Designing a nanobody against ribosomal protein uS19

The target is small ribosomal subunit protein uS19: MPRSLKKGVFVDDHLLEKVLELNAKGEKRLIKTWSRRSTIVPEMVGHTIAVYNGKQHVPVYITENMVGHKLGEFAPTRTYRGHGKEAKATKKK

The starting nanobody is: QLQLVESGGGLVQAGGSMRLSCAASRNISNYRMGWHRQAPGKQRELVAKIIAGYIRYADSVKGRFTISRDNTKNTVYLQMNSLKVEDTAVYYCAARPSLSSEPYWGQGTQVTVSS

This is the structural model for those sequences.
Amino acid sequence: MPRSLKKGVFVDDHLLEKVLELNAKGEKRLIKTWSRRSTIVPEMVGHTIAVYNGKQHVPVYITENMVGHKLGEFAPTRTYRGHGKEAKATKKK
Amino acid sequence: QLQLVESGGGLVQAGGSMRLSCAASRNISNYRMGWHRQAPGKQRELVAKIIAGYIRYADSVKGRFTISRDNTKNTVYLQMNSLKVEDTAVYYCAARPSLSSEPYWGQGTQVTVSS
């Protein structure tokens, strides 16, 4: 159920607003979000966004090569139940 | 103070097209701009908005309406195609300096779609 059509991307309104606010001030503060489905956009690069994974907010530092991916891709659920032993690794064991 | 003036409304047959304009009294490039509408007996609802170039539409107008802006003219537009009777409403331009700010509203322009 996309809400934004520019460039074919979805970004949660409140998340986008916080990013824009901090960019205008030249500040880098931790941004918490529950919006795992938001697409990472260029305005987010250089920010750290804490993304909810079902139990906690996982800090994710945004780099240029992440643009176009969804935030949830970088905050996997803590209880992964993939069929392979080498499931996508989180930053910690 | 930011002032917003809507224009372009009127009577149109179903299936027709109409373009609304919202002229701002000063530079709006940093404002979150949007169009809302209010039909008789209903609450005002979002139609379309632009935040930093990212655009959102209400589901009821996707594919038929297009919001755009011309920063050189401090103007926001709403192109309305394939109009339906249920699109009949007063259309309001809104501007916010931030999401948490109270919006500046225009006076509204009536759009009436006849079958």

Every structure and effect on binding described here is a computed prediction, not a laboratory measurement.

Mutant 1. We begin with the nanobody substitutions A52E in CDR2 and L99I in CDR3. A52 rests against target L20, and L99 against target E17. The pair is predicted to impair binding. No reliable pose emerges, so contacts cannot tell us whether the new charge or the altered branching is responsible.

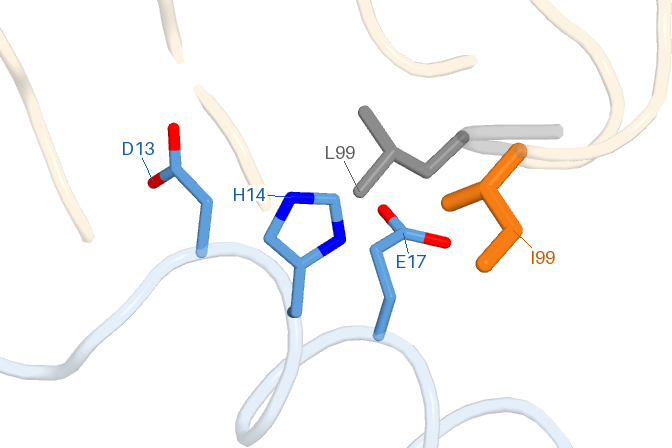
L99I is overlaid on the earlier pose near target D13, H14 and E17, with the old side chain gray, the new one orange and target residues blue. The close-ups each come from a single predicted structure, whose polar contacts are dashed; only those that persist from model to model count as bonds in the text.

Mutant 2. Next come I51L, G53Y and Y54F, all in CDR2. I51 touches target L16 and E17, G53 grazes target K6, and Y54 lies against target V9, L16, V41 and E43, hydrogen bonding to that glutamate. This mutant scores below the current lead, still the starting design. Its placement is uncertain, though losing the hydroxyl at 54 may contribute.

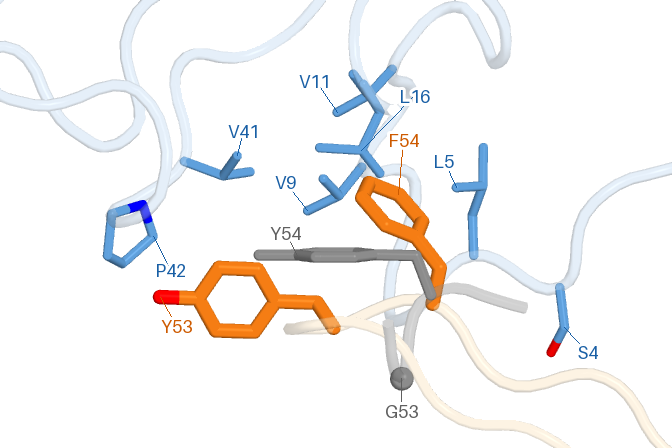
Y54F and G53Y are shown with target V9, V11, L16 and V41.

Mutant 3. Y54I replaces the same tyrosine, while I55P changes a neighbor with no lasting target contact. Together they are expected to reduce affinity. There is no dependable pose, but isoleucine cannot supply the tyrosine's hydrogen bond, and proline might distort CDR2.

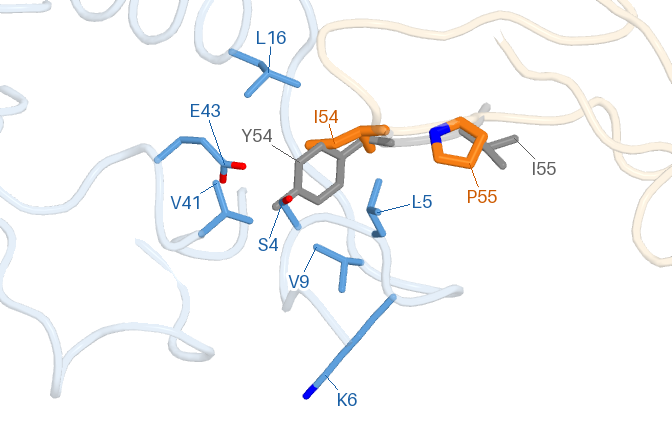
Y54I and I55P appear beside target V9, L16, V41 and E43.

Mutant 4. Here G53P and Y54M alter the glycine near target K6 and the tyrosine reaching target E43, and S98N changes a CDR3 serine without a steady partner. The combination is predicted to be harmful. With the pose unresolved, we can only suspect backbone strain or the missing aromatic ring.

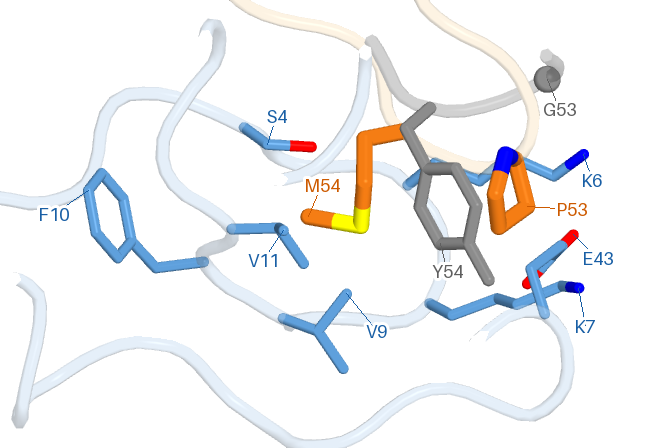
Y54M and G53P are overlaid on the earlier pose near target K6, V9, V11 and E43.

Mutant 5. I51V shortens the side chain lying on target L16 and E17 by one carbon. It is predicted to be harmless, scoring about level with the current lead, which stays. Position 51 may tolerate a smaller branched residue, although no trustworthy pose shows how.

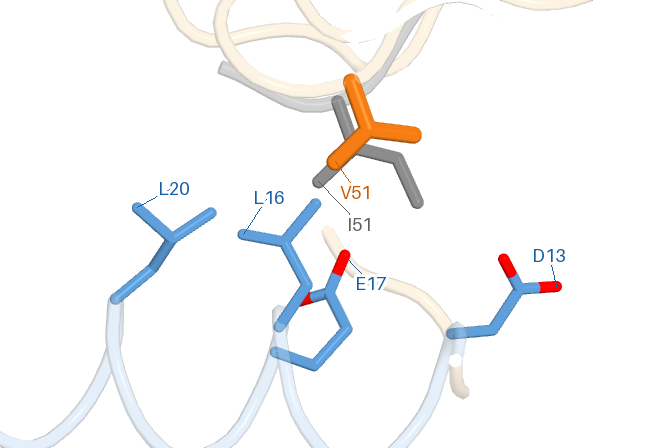
I51V is shown with target D13, L16, E17 and L20.

Mutant 6. Now A52L, G53Y and L99P change the residues beside target L20, K6 and E17, respectively. The mutant scores below the current lead. It cannot be placed with confidence, and no single substitution can be blamed.

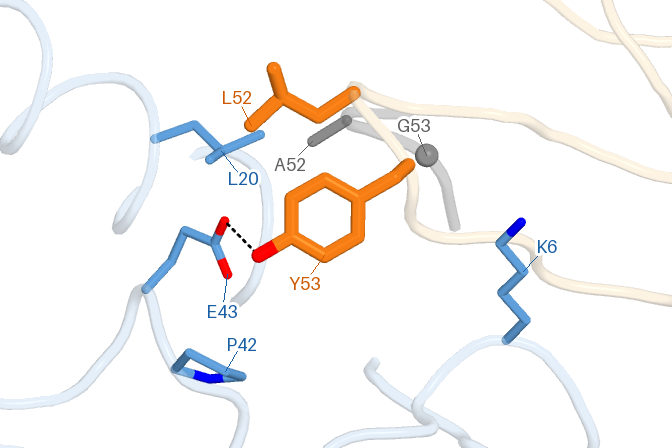
A52L and G53Y appear with target K6, L20, P42 and E43.

Mutant 7. Y54D puts a short acid in place of the ring that covers target V9, L16 and V41. This alone is predicted to impair binding. The new contacts are unclear, but a negative charge plausibly suits neither that hydrophobic patch nor nearby target E43.

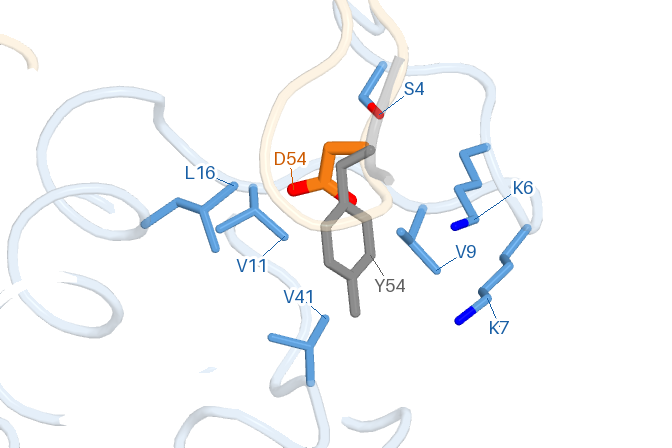
Y54D is overlaid on the earlier pose near target V9, V11, L16 and V41.

Mutant 8. I51L, G53A and I55V make small changes to CDR2, where I51 meets target L16 and E17, G53 skims target K6 and I55 has no regular partner. The set is expected to reduce affinity. No convincing pose is available to explain why.

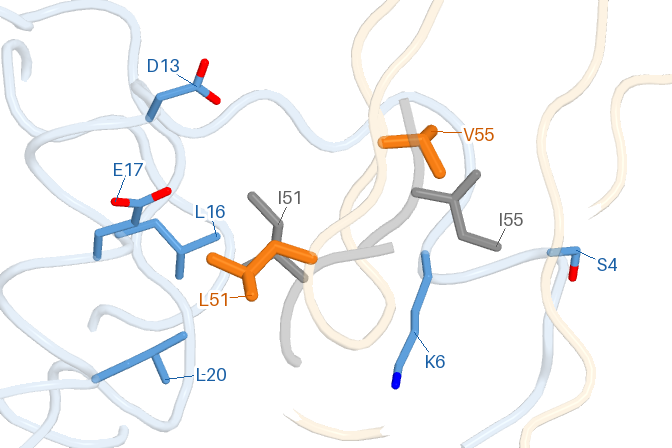
I51L and I55V are shown with target K6, D13, L16, E17 and L20.

Mutant 9. I55W and Y57F alter two CDR2 residues that make no consistent contact with the target. They are predicted to be harmful. The binding geometry is uncertain, and any effect may be indirect, through the shape of the loop.

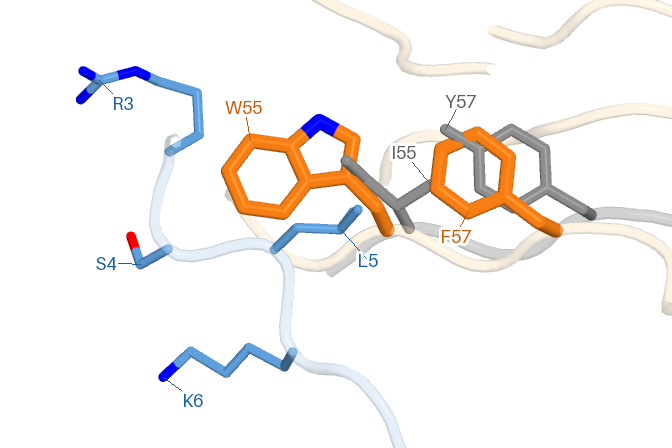
I55W and Y57F appear with target R3, S4, L5 and K6.

Mutant 10. L99P, by itself, replaces the CDR3 leucine resting on target E17. It is predicted to improve binding and becomes the current lead. Proline keeps that contact, so the benefit may come from a stiffer loop. This suggests that mutant 6 suffered from its CDR2 substitutions.

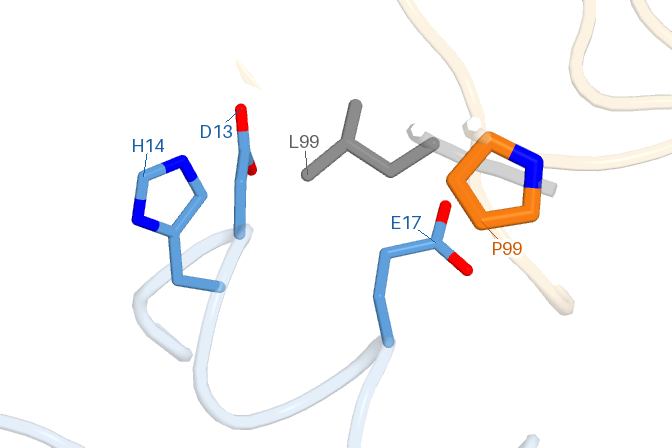
L99P is shown with target D13, H14 and E17.

Mutant 11. With P99 in place, G53Y adds a large ring where glycine just brushes target K6. The mutant scores far below the current lead. It has no reliable pose; perhaps the loop, as it stands, cannot fit a second tyrosine next to Y54.

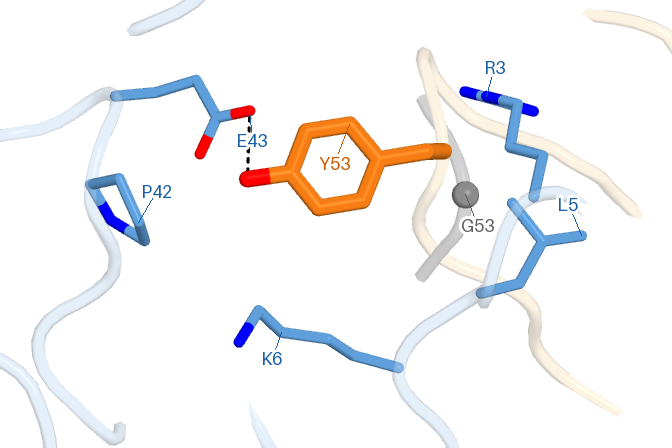
G53Y appears beside target L5, K6, P42 and E43.

Mutant 12. We now take A52L, G53Y and Y54I together. In the current lead, A52 touches target L20 and its backbone hydrogen bonds to target K6, G53 grazes that lysine, and Y54 contacts target K6, V9, V11, L16, V41 and E43. The trio is predicted to impair binding. In a shifted pose, L52 meets target E43, Y53 hydrogen bonds to that glutamate and also touches target M1 and V41, and I54 covers target V9, V11 and L16. Binder I51 loses target E17, and the backbone bond to target K6 is gone, losses that may outweigh the gains.

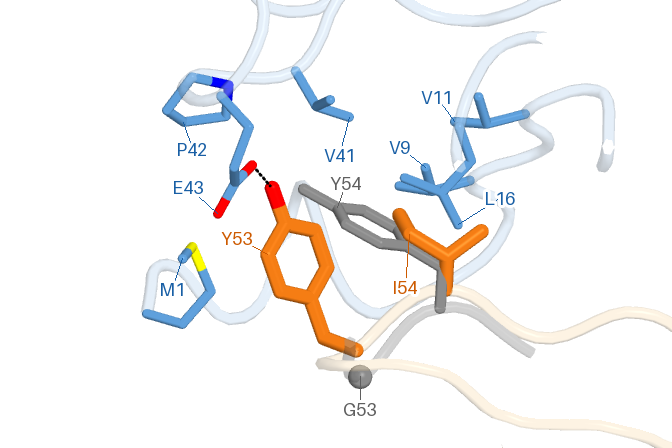
Y54I and G53Y are shown with target M1, V9, V11, L16, V41 and E43.

Mutant 13. N30T and R32K in CDR1 come with S100D in CDR3. R32 forms a salt bridge with target E17, while N30 and S100 have no steady partners. The set is expected to enhance affinity and is carried forward. The pose shifts: K32 bridges to target D13 while still touching E17, D100 pairs with target K18, and T30 brushes target L20 and A24. Binder R96 takes over the bridge to target E17, and P99 gains target H14 and K18. Binder A52 loses its bond to target K6, and R56 its bridge to target D13. Better charge pairing along the target helix is a likely reason, though no substitution is isolated.

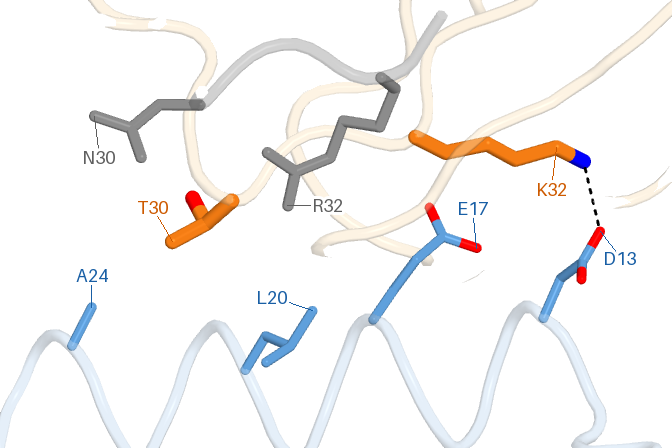
R32K and N30T appear with target D13, E17, L20 and A24.

Mutant 14. K32Y, Y54F and P99I change the lysine paired with target D13, the tyrosine bonded to target E43 and the proline against target H14, E17 and K18. This is predicted to be very harmful. No firm pose results, but the new side chains can supply neither the positive charge at 32, the hydroxyl at 54 nor the rigidity at 99, any of which could matter.

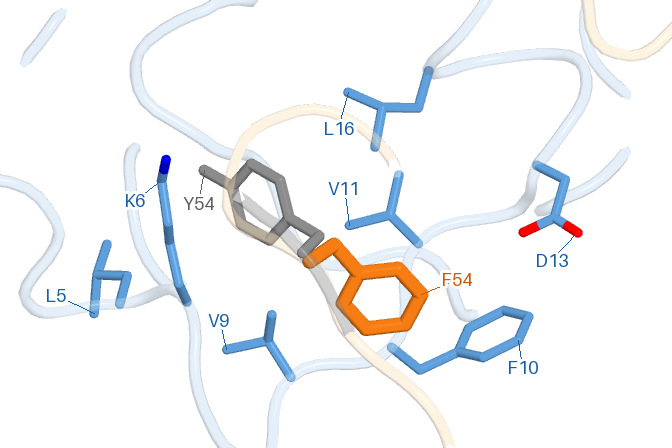
Y54F is overlaid on the earlier pose near target K6, V9, V11 and L16.

Mutant 15. G53Y and Y54I replace the glycine skimming target K6 and the tyrosine contacting target K6, V9, L16, V41 and E43. The pair is predicted to be helpful and joins the current lead. Y53 now hydrogen bonds to target E43 and I54 sits on target V9, V11 and L16, although A52 loosens from target L20. The two seem to share the old tyrosine's work, and the smaller residue at 54 may leave room that mutant 11 lacks. Mutant 12 contains this pair too, but with A52L and without the substitutions of mutant 13, so context appears to matter.

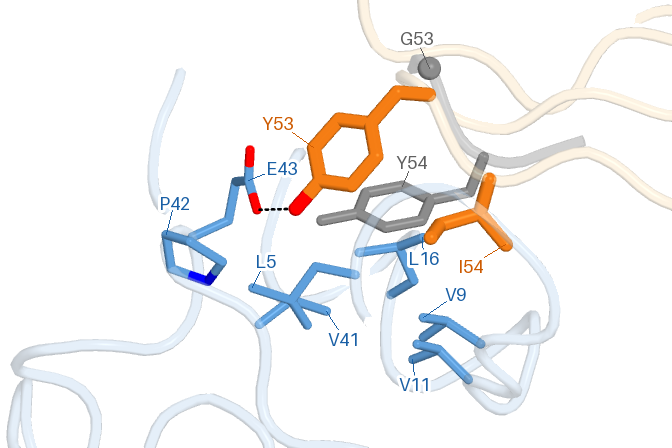
Y54I and G53Y are shown with target V9, V11, L16, V41 and E43.

Mutant 16. A52L enlarges a residue that only grazes target L20. In CDR3, S98G removes a side chain lightly touching target E17 and E21, and P103D changes a residue without stable contact. The mutant scores above the current lead and replaces it. L52 rests on target L20 and E43, G98 just reaches target E17, and D103 remains unengaged. P99 gains target E21, while D100 loses its bridge to target K18. Added packing may explain the gain, but the credit cannot be divided.

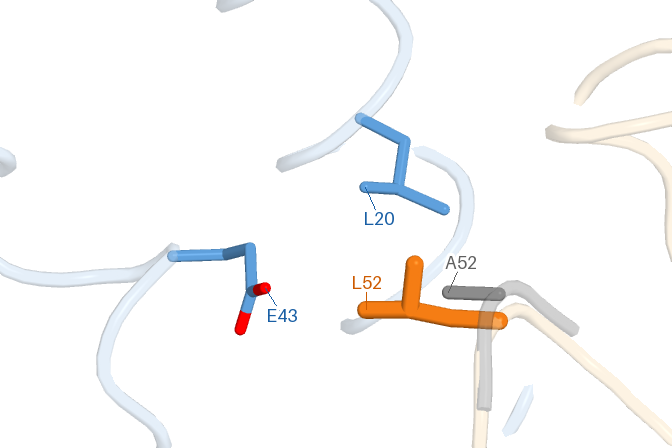
A52L appears with target L20 and E43.

Mutant 16 is the best design overall, carrying N30T, R32K, A52L, G53Y, Y54I, S98G, L99P, S100D and P103D. It scores far above the starting nanobody, and its interface is predicted with moderate confidence.

Its sequence is: QLQLVESGGGLVQAGGSMRLSCAASRNISTYKMGWHRQAPGKQRELVAKIILYIIRYADSVKGRFTISRDNTKNTVYLQMNSLKVEDTAVYYCAARPGPDSEDYWGQGTQVTVSS

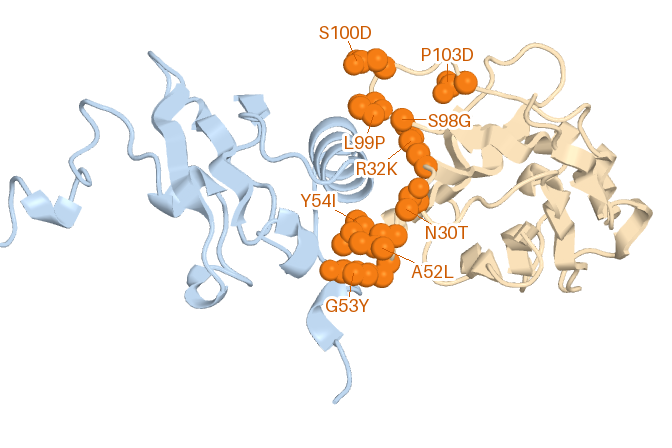
The final complex shows the target in pale blue and the nanobody in pale orange, with side chains that differ from the start as orange spheres.

So what does this target want? Along its helix, the predictions favor positive binder side chains facing the acids: K32 and K49 at target D13, and R96 at target E17. They also favor proline at binder position 99, the only substitution predicted to help on its own, which ends up against target H14, E17, K18 and E21.

In CDR2, they favor aliphatic side chains on the target's hydrophobic surface, with I51 on target L16, L52 on target L20 and I54 on target V9, V11 and L16. Every lead also offers target E43 a hydrogen bond from a tyrosine, first at 54 and later at 53.

The predictions argue against an acid at binder position 54, against tyrosines at both 53 and 54, and against combinations that leave a tyrosine at neither. They favor L52, Y53 and I54 as a group only in the company of the later CDR1 and CDR3 substitutions, so these loops are best judged together.